Designing a minibinder for a tetratricopeptide repeat protein

The target is a tetratricopeptide repeat-containing protein from Myroides marinus, or possibly one domain of it.

Target sequence: MSIECIRHIENSCEIKQRLALEQESQNNYTVAINYYLEALGRIELLCSSYNAYIELGPSLYIQYIETSLKLAKLYKKEDHYDKYHAVIHKIKSFIINLKSTLNNNKTILNQLNSITEKIN

The site is mostly helical and includes nonpolar residues (I9, L45), aromatic ones (Y50, Y53, Y64, F94) and charged ones (K16, E38, R42). The binder has 77 residues.

Starting binder: NDEESSLKKRFREFAKIARRFIVYFEEIEEEEEEEEEEEEEEEGISEDDRELYRFLKEKSPDFVEELLKMPAEEENQ

Predicted structure:
Amino acid sequence: MSIECIRHIENSCEIKQRLALEQESQNNYTVAINYYLEALGRIELLCSSYNAYIELGPSLYIQYIETSLKLAKLYKKEDHYDKYHAVIHKIKSFIINLKSTLNNNKTILNQLNSITEKIN
Amino acid sequence: NDEESSLKKRFREFAKIARRFIVYFEEIEEEEEEEEEEEEEEEGISEDDRELYRFLKEKSPDFVEELLKMPAEEENQ
């Protein structure tokens, strides 16, 4: 993935997250969900590229988890309980995998532990 | 070693998702060419997602081709 693509996707993701937060603050939860889904798609594209991961660092996984949890919160508010539980299950499994594969990165492990406490 | 295997698996999981994104737009644009230019958007697809797909094809064609070459066997659950 080119640096130009990484920058474009990163900027597009930030715009979608801002739009989601604006709609959420106006209680437009269905629209906010769609913007969070767009943001997640962009994070997932970045996470599929080795050189994007090298450019952005492991904080990219923290963004993925945090954005997914914001989406899950809205699914719960909109009574989409099947989707809520699916996202929570996926994120818990992903955190377990990260802890086992990044066990020598104290900063990321501390962030993951803090996030895990918030989910519970 | 186990760490390399786990990291490689994590990239592959995200690459499967990215591949579905690419394949989805590859198929839509092929159908639109056959049916003329009447369809702009179906359910759940934003114009910004289509722009992103076109930007990827233009600016990172090798990345797109690598995703398209992935084995399809991982699509089964």
């Amino acid at each position: 993935m080119s640096i130009e693509c990484i920058r474009h996707i990163e900027n597009s993701c930030e715009i979608k997250q801002r739009l989601a937060l604006e709609q959420e603050s106006q209680n437009n939860y269905t629209v906010a969900i769609n913007y969070y889904l767009e943001a997640l798609g962009r994070i997932e594209l970045l996470c599929s590229s080795y050189n994007a991961y090298i450019e952005l660092g492991p904080s990219l996984y923290i963004q993925y988890i945090e954005t997914s949890l914001k989406l899950a919160k809205l699914y719960k508010k909109e009574d989409h309980y099947d989707k809520y539980h699916a996202v929570i299950h996926k994120i818990k499994s992903f955190i377990i995998n990260l802890k086992s594969t990044l066990n020598n990165n104290k900063t990321i492990l501390n962030q993951l532990n803090s996030i895990t406490e918030k989910i519970n | 070693n186990d760490e390399e295997s786990s990291l490689k698996k994590r990239f592959r999981e995200f690459a499967k998702i990215a591949r579905r994104f690419i394949v989805y737009f590859e198929e839509i644009e092929e159908e639109e060419e056959e049916e003329e230019e009447e369809e702009e958007e179906e359910e759940g697809i934003s114009e910004d997602d289509r722009e992103l797909y076109r930007f990827l094809k233009e600016k990172s064609p090798d990345f797109v081709e690598e995703l398209l070459k992935m084995p399809a066997e991982e699509e089964n659950q």

All structures and binding outcomes here come from computation, not measurement. Each variant is compared with the parent sequence, the best design up to that point, and every substitution is in the binder.

1. Problem: Does L to Q at position 56 improve predicted binding? Solution: No, it makes it far worse. L56, in the binder's second helix, packs against target C5 and L45. With glutamine, the complex cannot be modelled reliably, probably because a polar amide suits this nonpolar patch poorly.

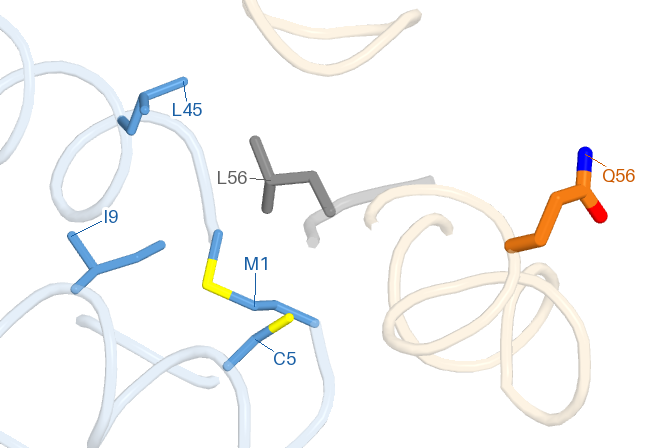
L to Q at position 56, overlaid on the parent's pose near target M1, C5, I9 and L45, with the old side chain gray, the new one orange and the target blue. Throughout, dashed lines are the polar contacts of just the one model drawn; the text follows the consensus of the predictions, so the two can differ.

2. Problem: Is the variant with F to T at position 14 likely to gain or lose affinity? Solution: It is predicted to lose a great deal. F14, in the first helix, lies against target E44, C47, S48, Y64 and F94. Threonine retains only C47 and S48, adding a hydrogen bond to the C47 backbone, while binder R10 loses its bond to target N97. A small polar group apparently cannot replace the ring's broad contact.

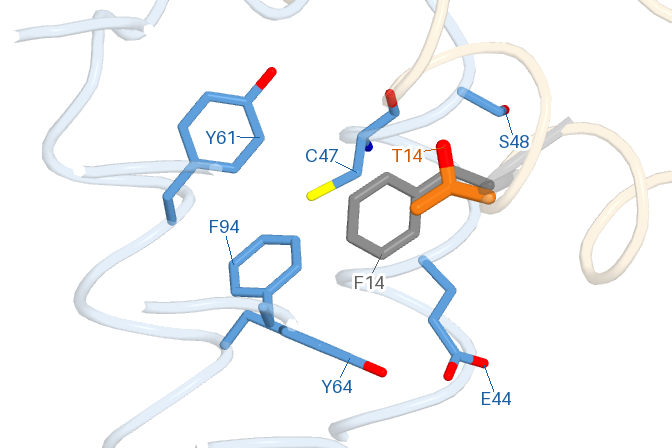
F to T at position 14, with target E44, C47, S48, Y61, Y64 and F94.

3. Problem: What is the call on E to M at position 51: keep, cut or indifferent? Solution: Indifferent; predicted binding is flat. Neither side chain at this second-helix position touches the target consistently, which may be why exchanging charge for a nonpolar group matters little.

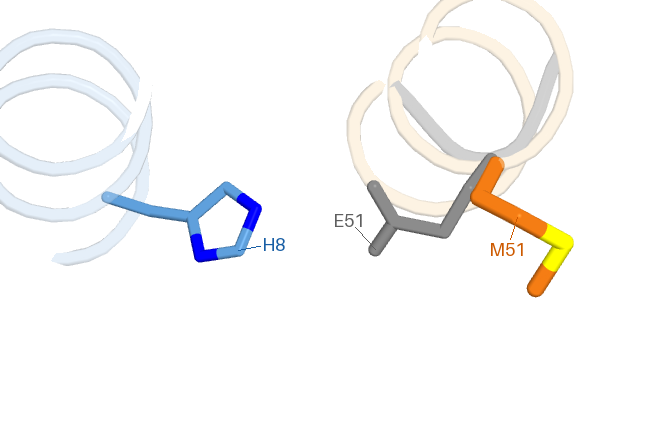
E to M at position 51, with target H8.

4. Problem: Does L to V at position 56 improve predicted binding? Solution: No, it is roughly neutral, so leucine stays. Valine still meets target C5 and trades L45 for I9. Given the glutamine result, nonpolar character seems more important here than exact shape.

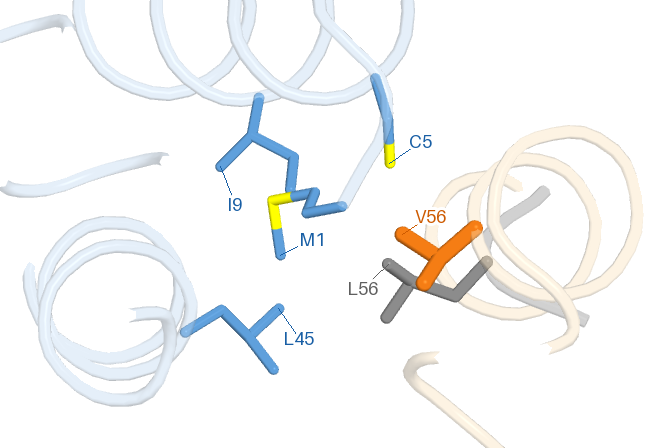
L to V at position 56, with target M1, C5, I9 and L45.

5. Problem: Is E to H at position 51 likely to gain or lose affinity? Solution: Likely neither; predicted affinity holds. Histidine, like glutamate and methionine, finds no lasting partner on the target, suggesting that this position contributes little to the interface.

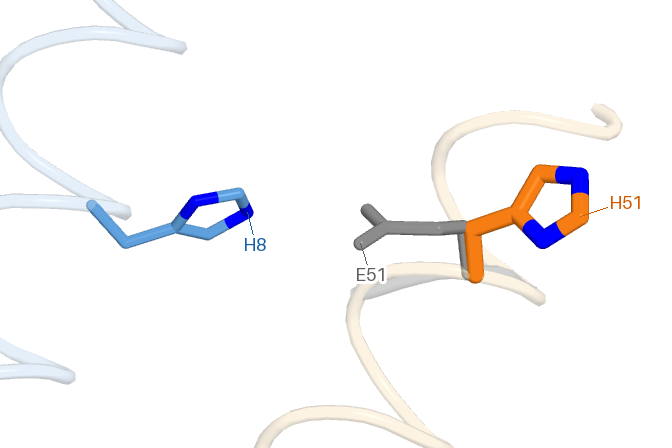
E to H at position 51, with target H8.

6. Problem: Keep, cut or indifferent on F to Y at position 14? Solution: Cut; predicted binding worsens. Tyrosine preserves the packing with target E44, C47 and S48 but loses Y64 and F94, and a new contact between binder L7 and target Y53 does not compensate. Threonine loses those same aromatic neighbours, so reaching them may matter, and the extra hydroxyl may prevent it.

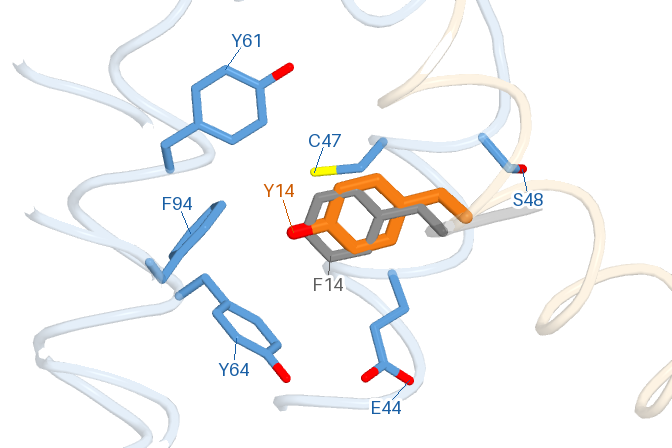
F to Y at position 14, with target E44, C47, S48, Y61, Y64 and F94.

7. Problem: Does D to E at position 49 improve predicted binding? Solution: No, it is about the same. Binder D49, in the second helix, forms a salt bridge with target R42 while sitting near the like-charged E38. Glutamate does both and also packs against E38. Elsewhere, binder F14 gains target Y61 and binder R10 loses its bond to target N97. The preserved charge plausibly explains the tolerance.

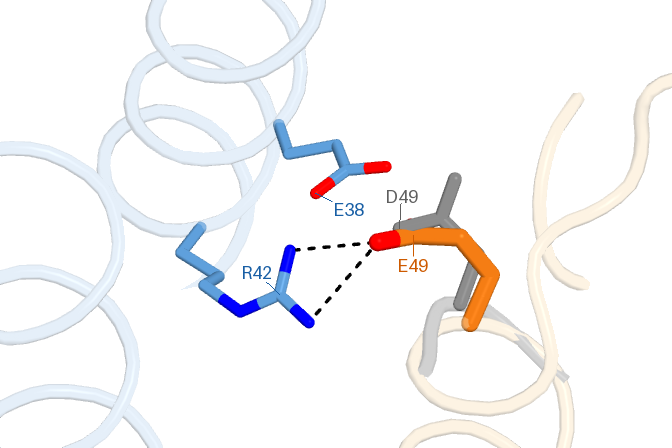
D to E at position 49, with target E38 and R42.

8. Problem: Would you expect L to F at position 52 to gain or lose affinity? Solution: The prediction is a large loss. L52, in the second helix, nestles against target I9, R42 and L45. Phenylalanine leaves no trustworthy bound arrangement to inspect. Since both residues are hydrophobic, the ring's bulk or shape is the likely obstacle.

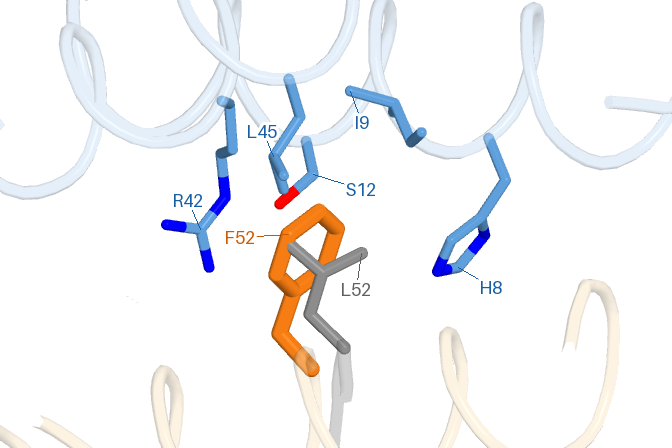
L to F at position 52, with target H8, I9, S12, R42 and L45.

9. Problem: What is the call on F to Y at position 21? Solution: Cut; modelled binding worsens. F21, in the first helix, rests on target L45, whereas tyrosine makes no stable contact. Binder L52 also loses L45, although binder K59 picks up target C5. The hydroxyl may disturb the nonpolar cluster around L45.

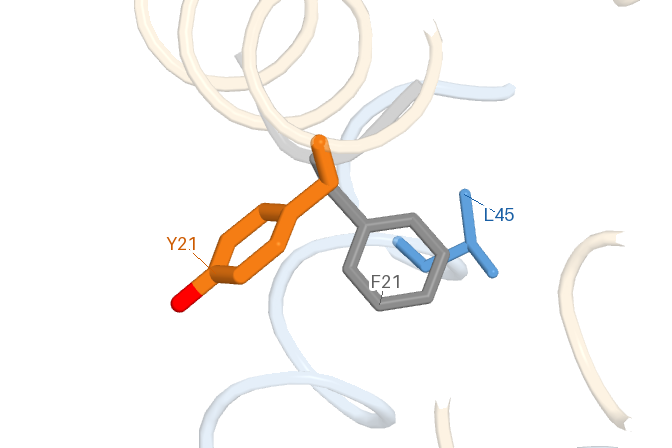
F to Y at position 21, with target L45.

10. Problem: Does L to G at position 56 improve predicted binding? Solution: No, it makes it much worse. Glycine removes the side chain that meets target C5 and L45, and no dependable complex emerges. It may also loosen the helix. Taken with glutamine and valine, this points to a need for a nonpolar side chain here.

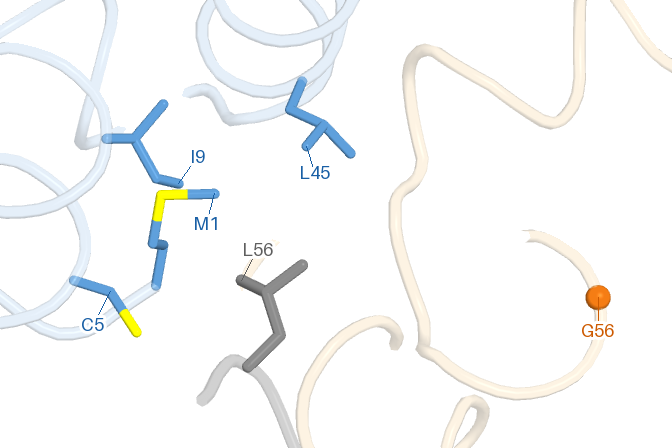
L to G at position 56, overlaid on the parent's pose near target M1, C5, I9 and L45.

11. Problem: Is F to Y at position 55 likely to gain or lose affinity? Solution: It is predicted to gain, and this variant becomes the parent sequence. F55, in the second helix, packs against target E4, C5 and H8; tyrosine keeps C5 and H8. Binder D48 gains a backbone hydrogen bond with target R42, while binder K59 and S60 give up hydrogen bonds with target S2, and K59 stops packing on target E4. These fairly polar surroundings may accommodate a hydroxyl, but the contacts do not clearly explain the gain.

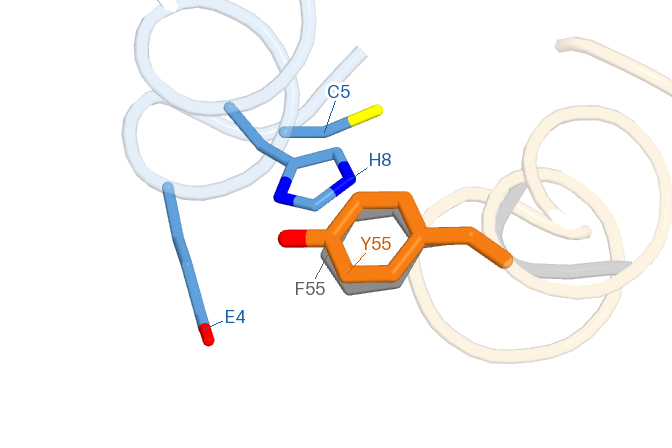
F to Y at position 55, with target E4, C5 and H8.

12. Problem: Keep, cut or indifferent on S to T at position 46? Solution: Cut; predicted binding worsens. S46, in the loop before the second helix, hydrogen-bonds to target E38. Threonine keeps that bond and adds packing on E38, but the backbone hydrogen bond between binder D48 and target R42 disappears. The extra methyl may nudge the start of the helix out of place.

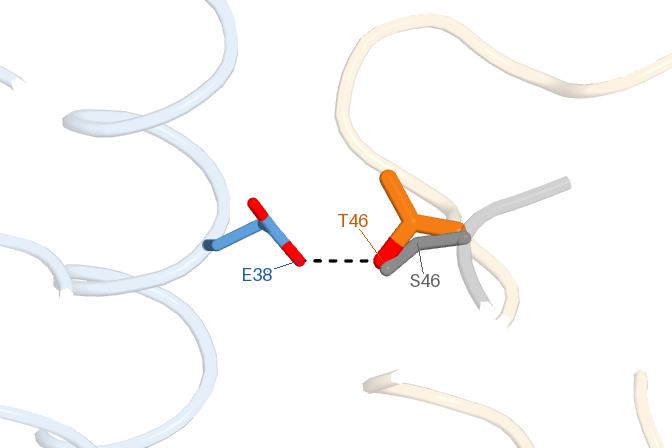
S to T at position 46, with target E38.

13. Problem: Does F to I at position 11 improve predicted binding? Solution: Yes, and the new parent sequence carries both I11 and Y55. F11, in the first helix, spreads over target C47, S48, S49, Y50 and Y53. Isoleucine touches only S48 and Y50, while binder L7 gains contact with Y50. The smaller side chain may let the helix settle more comfortably, though the contacts alone do not establish why.

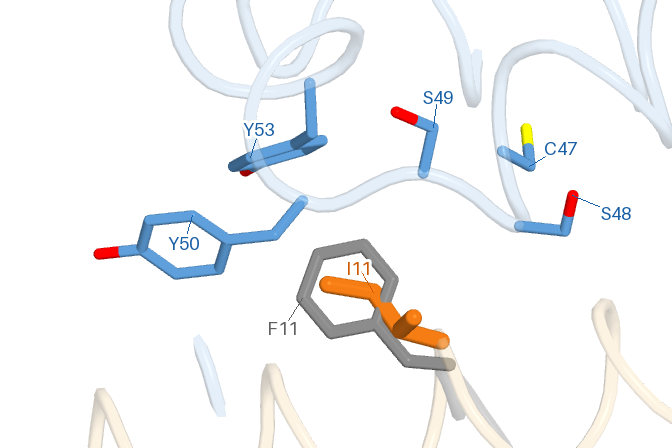
F to I at position 11, with target C47, S48, S49, Y50 and Y53.

14. Problem: Is D to N at position 49 likely to gain or lose affinity? Solution: It is predicted to lose. Asparagine removes the repulsion with target E38 but reduces the salt bridge with target R42 to a hydrogen bond. Since glutamate is tolerated, the attraction to R42 seems to outweigh the repulsion.

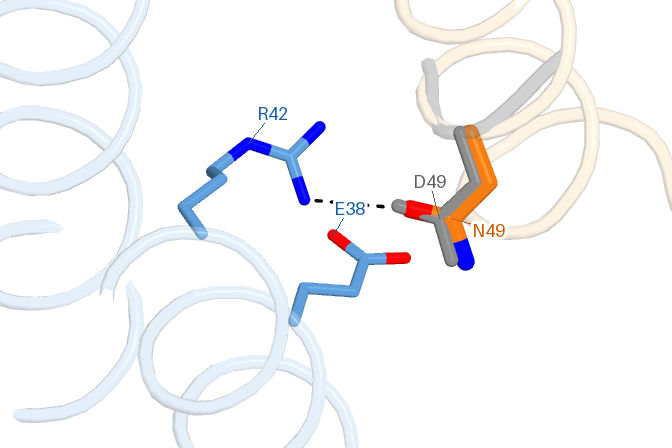
D to N at position 49, with target E38 and R42.

15. Problem: What is the call on F to Y at position 63? Solution: Indifferent; computed binding is flat, and phenylalanine stays. F63, in the third helix, packs against target M1 and S49. Tyrosine keeps M1, loses S49, and hydrogen-bonds to target S48 and the L45 backbone. The new bonds may merely repay the lost packing and the cost of taking the hydroxyl out of water.

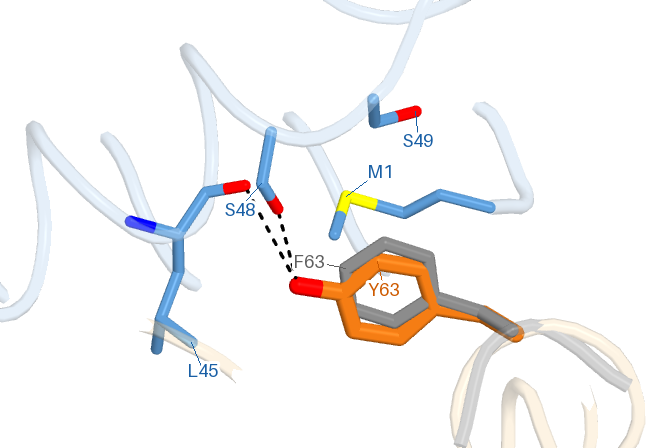
F to Y at position 63, with target M1, L45, S48 and S49.

16. Problem: Does D to M at position 48 improve predicted binding? Solution: No, it makes it far worse. Binder D48, early in the second helix, packs and forms a salt bridge with target K16 and has a backbone hydrogen bond with R42, despite lying near E38. Methionine only grazes K16, the binder moves on the target, and binder R10 loses its hydrogen bond to target Y61. The charge pair probably helps hold the whole binder in position.

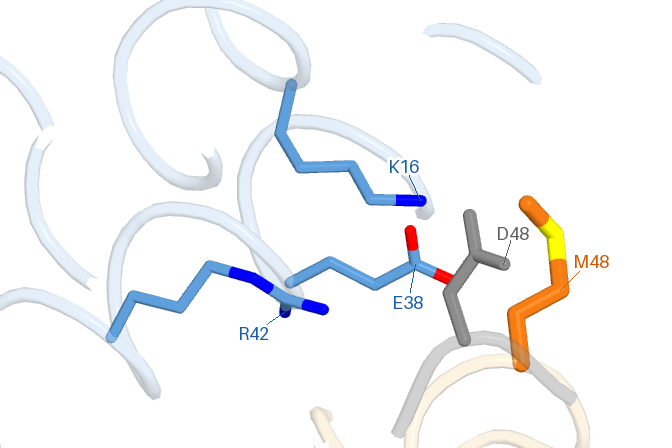
D to M at position 48, with target K16, E38 and R42.

The best design combines F to Y at position 55 with F to I at position 11. It is predicted to bind better than the starting binder, and its interface is modelled with confidence.

Final binder: NDEESSLKKRIREFAKIARRFIVYFEEIEEEEEEEEEEEEEEEGISEDDRELYRYLKEKSPDFVEELLKMPAEEENQ

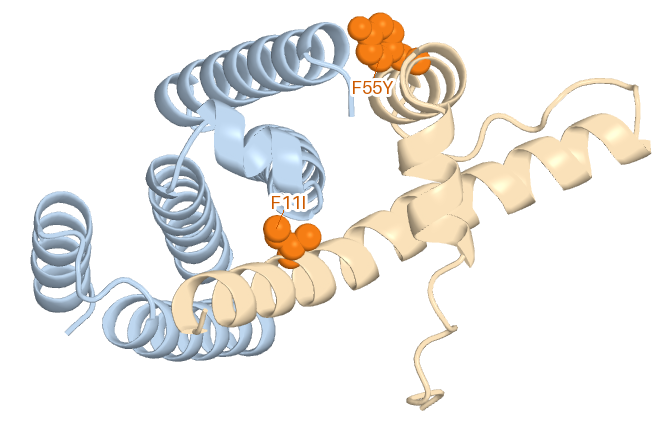
The final complex, with the target pale blue, the binder pale orange and the substituted side chains at positions 11 and 55 as orange spheres.

What does this target want from a binder? The predictions favor a nonpolar core with well-placed negative charges beside it. On the first helix, they favor phenylalanine at 14, against target Y64 and F94, phenylalanine at 21, against target L45, and isoleucine over phenylalanine at 11. Binder R10 also hydrogen-bonds to target Y61 and T101, though no variant tests it.

On the second helix, they favor leucine at 52, leucine or valine at 56, tyrosine at 55, aspartate at 48 for target K16, and either acidic residue at 49 for target R42. Serine is preferred at 46 in the preceding loop. Position 51 tolerates varied side chains, and 63 accepts phenylalanine or tyrosine.

The predictions disfavor tyrosine at 14 or 21, threonine at 14 or 46, phenylalanine at 52, glutamine or glycine at 56, and loss of charge at 48 or 49. The same added hydroxyl is predicted to help, hurt or do nothing depending on where it sits, so each substitution has to be judged against its own patch of the target.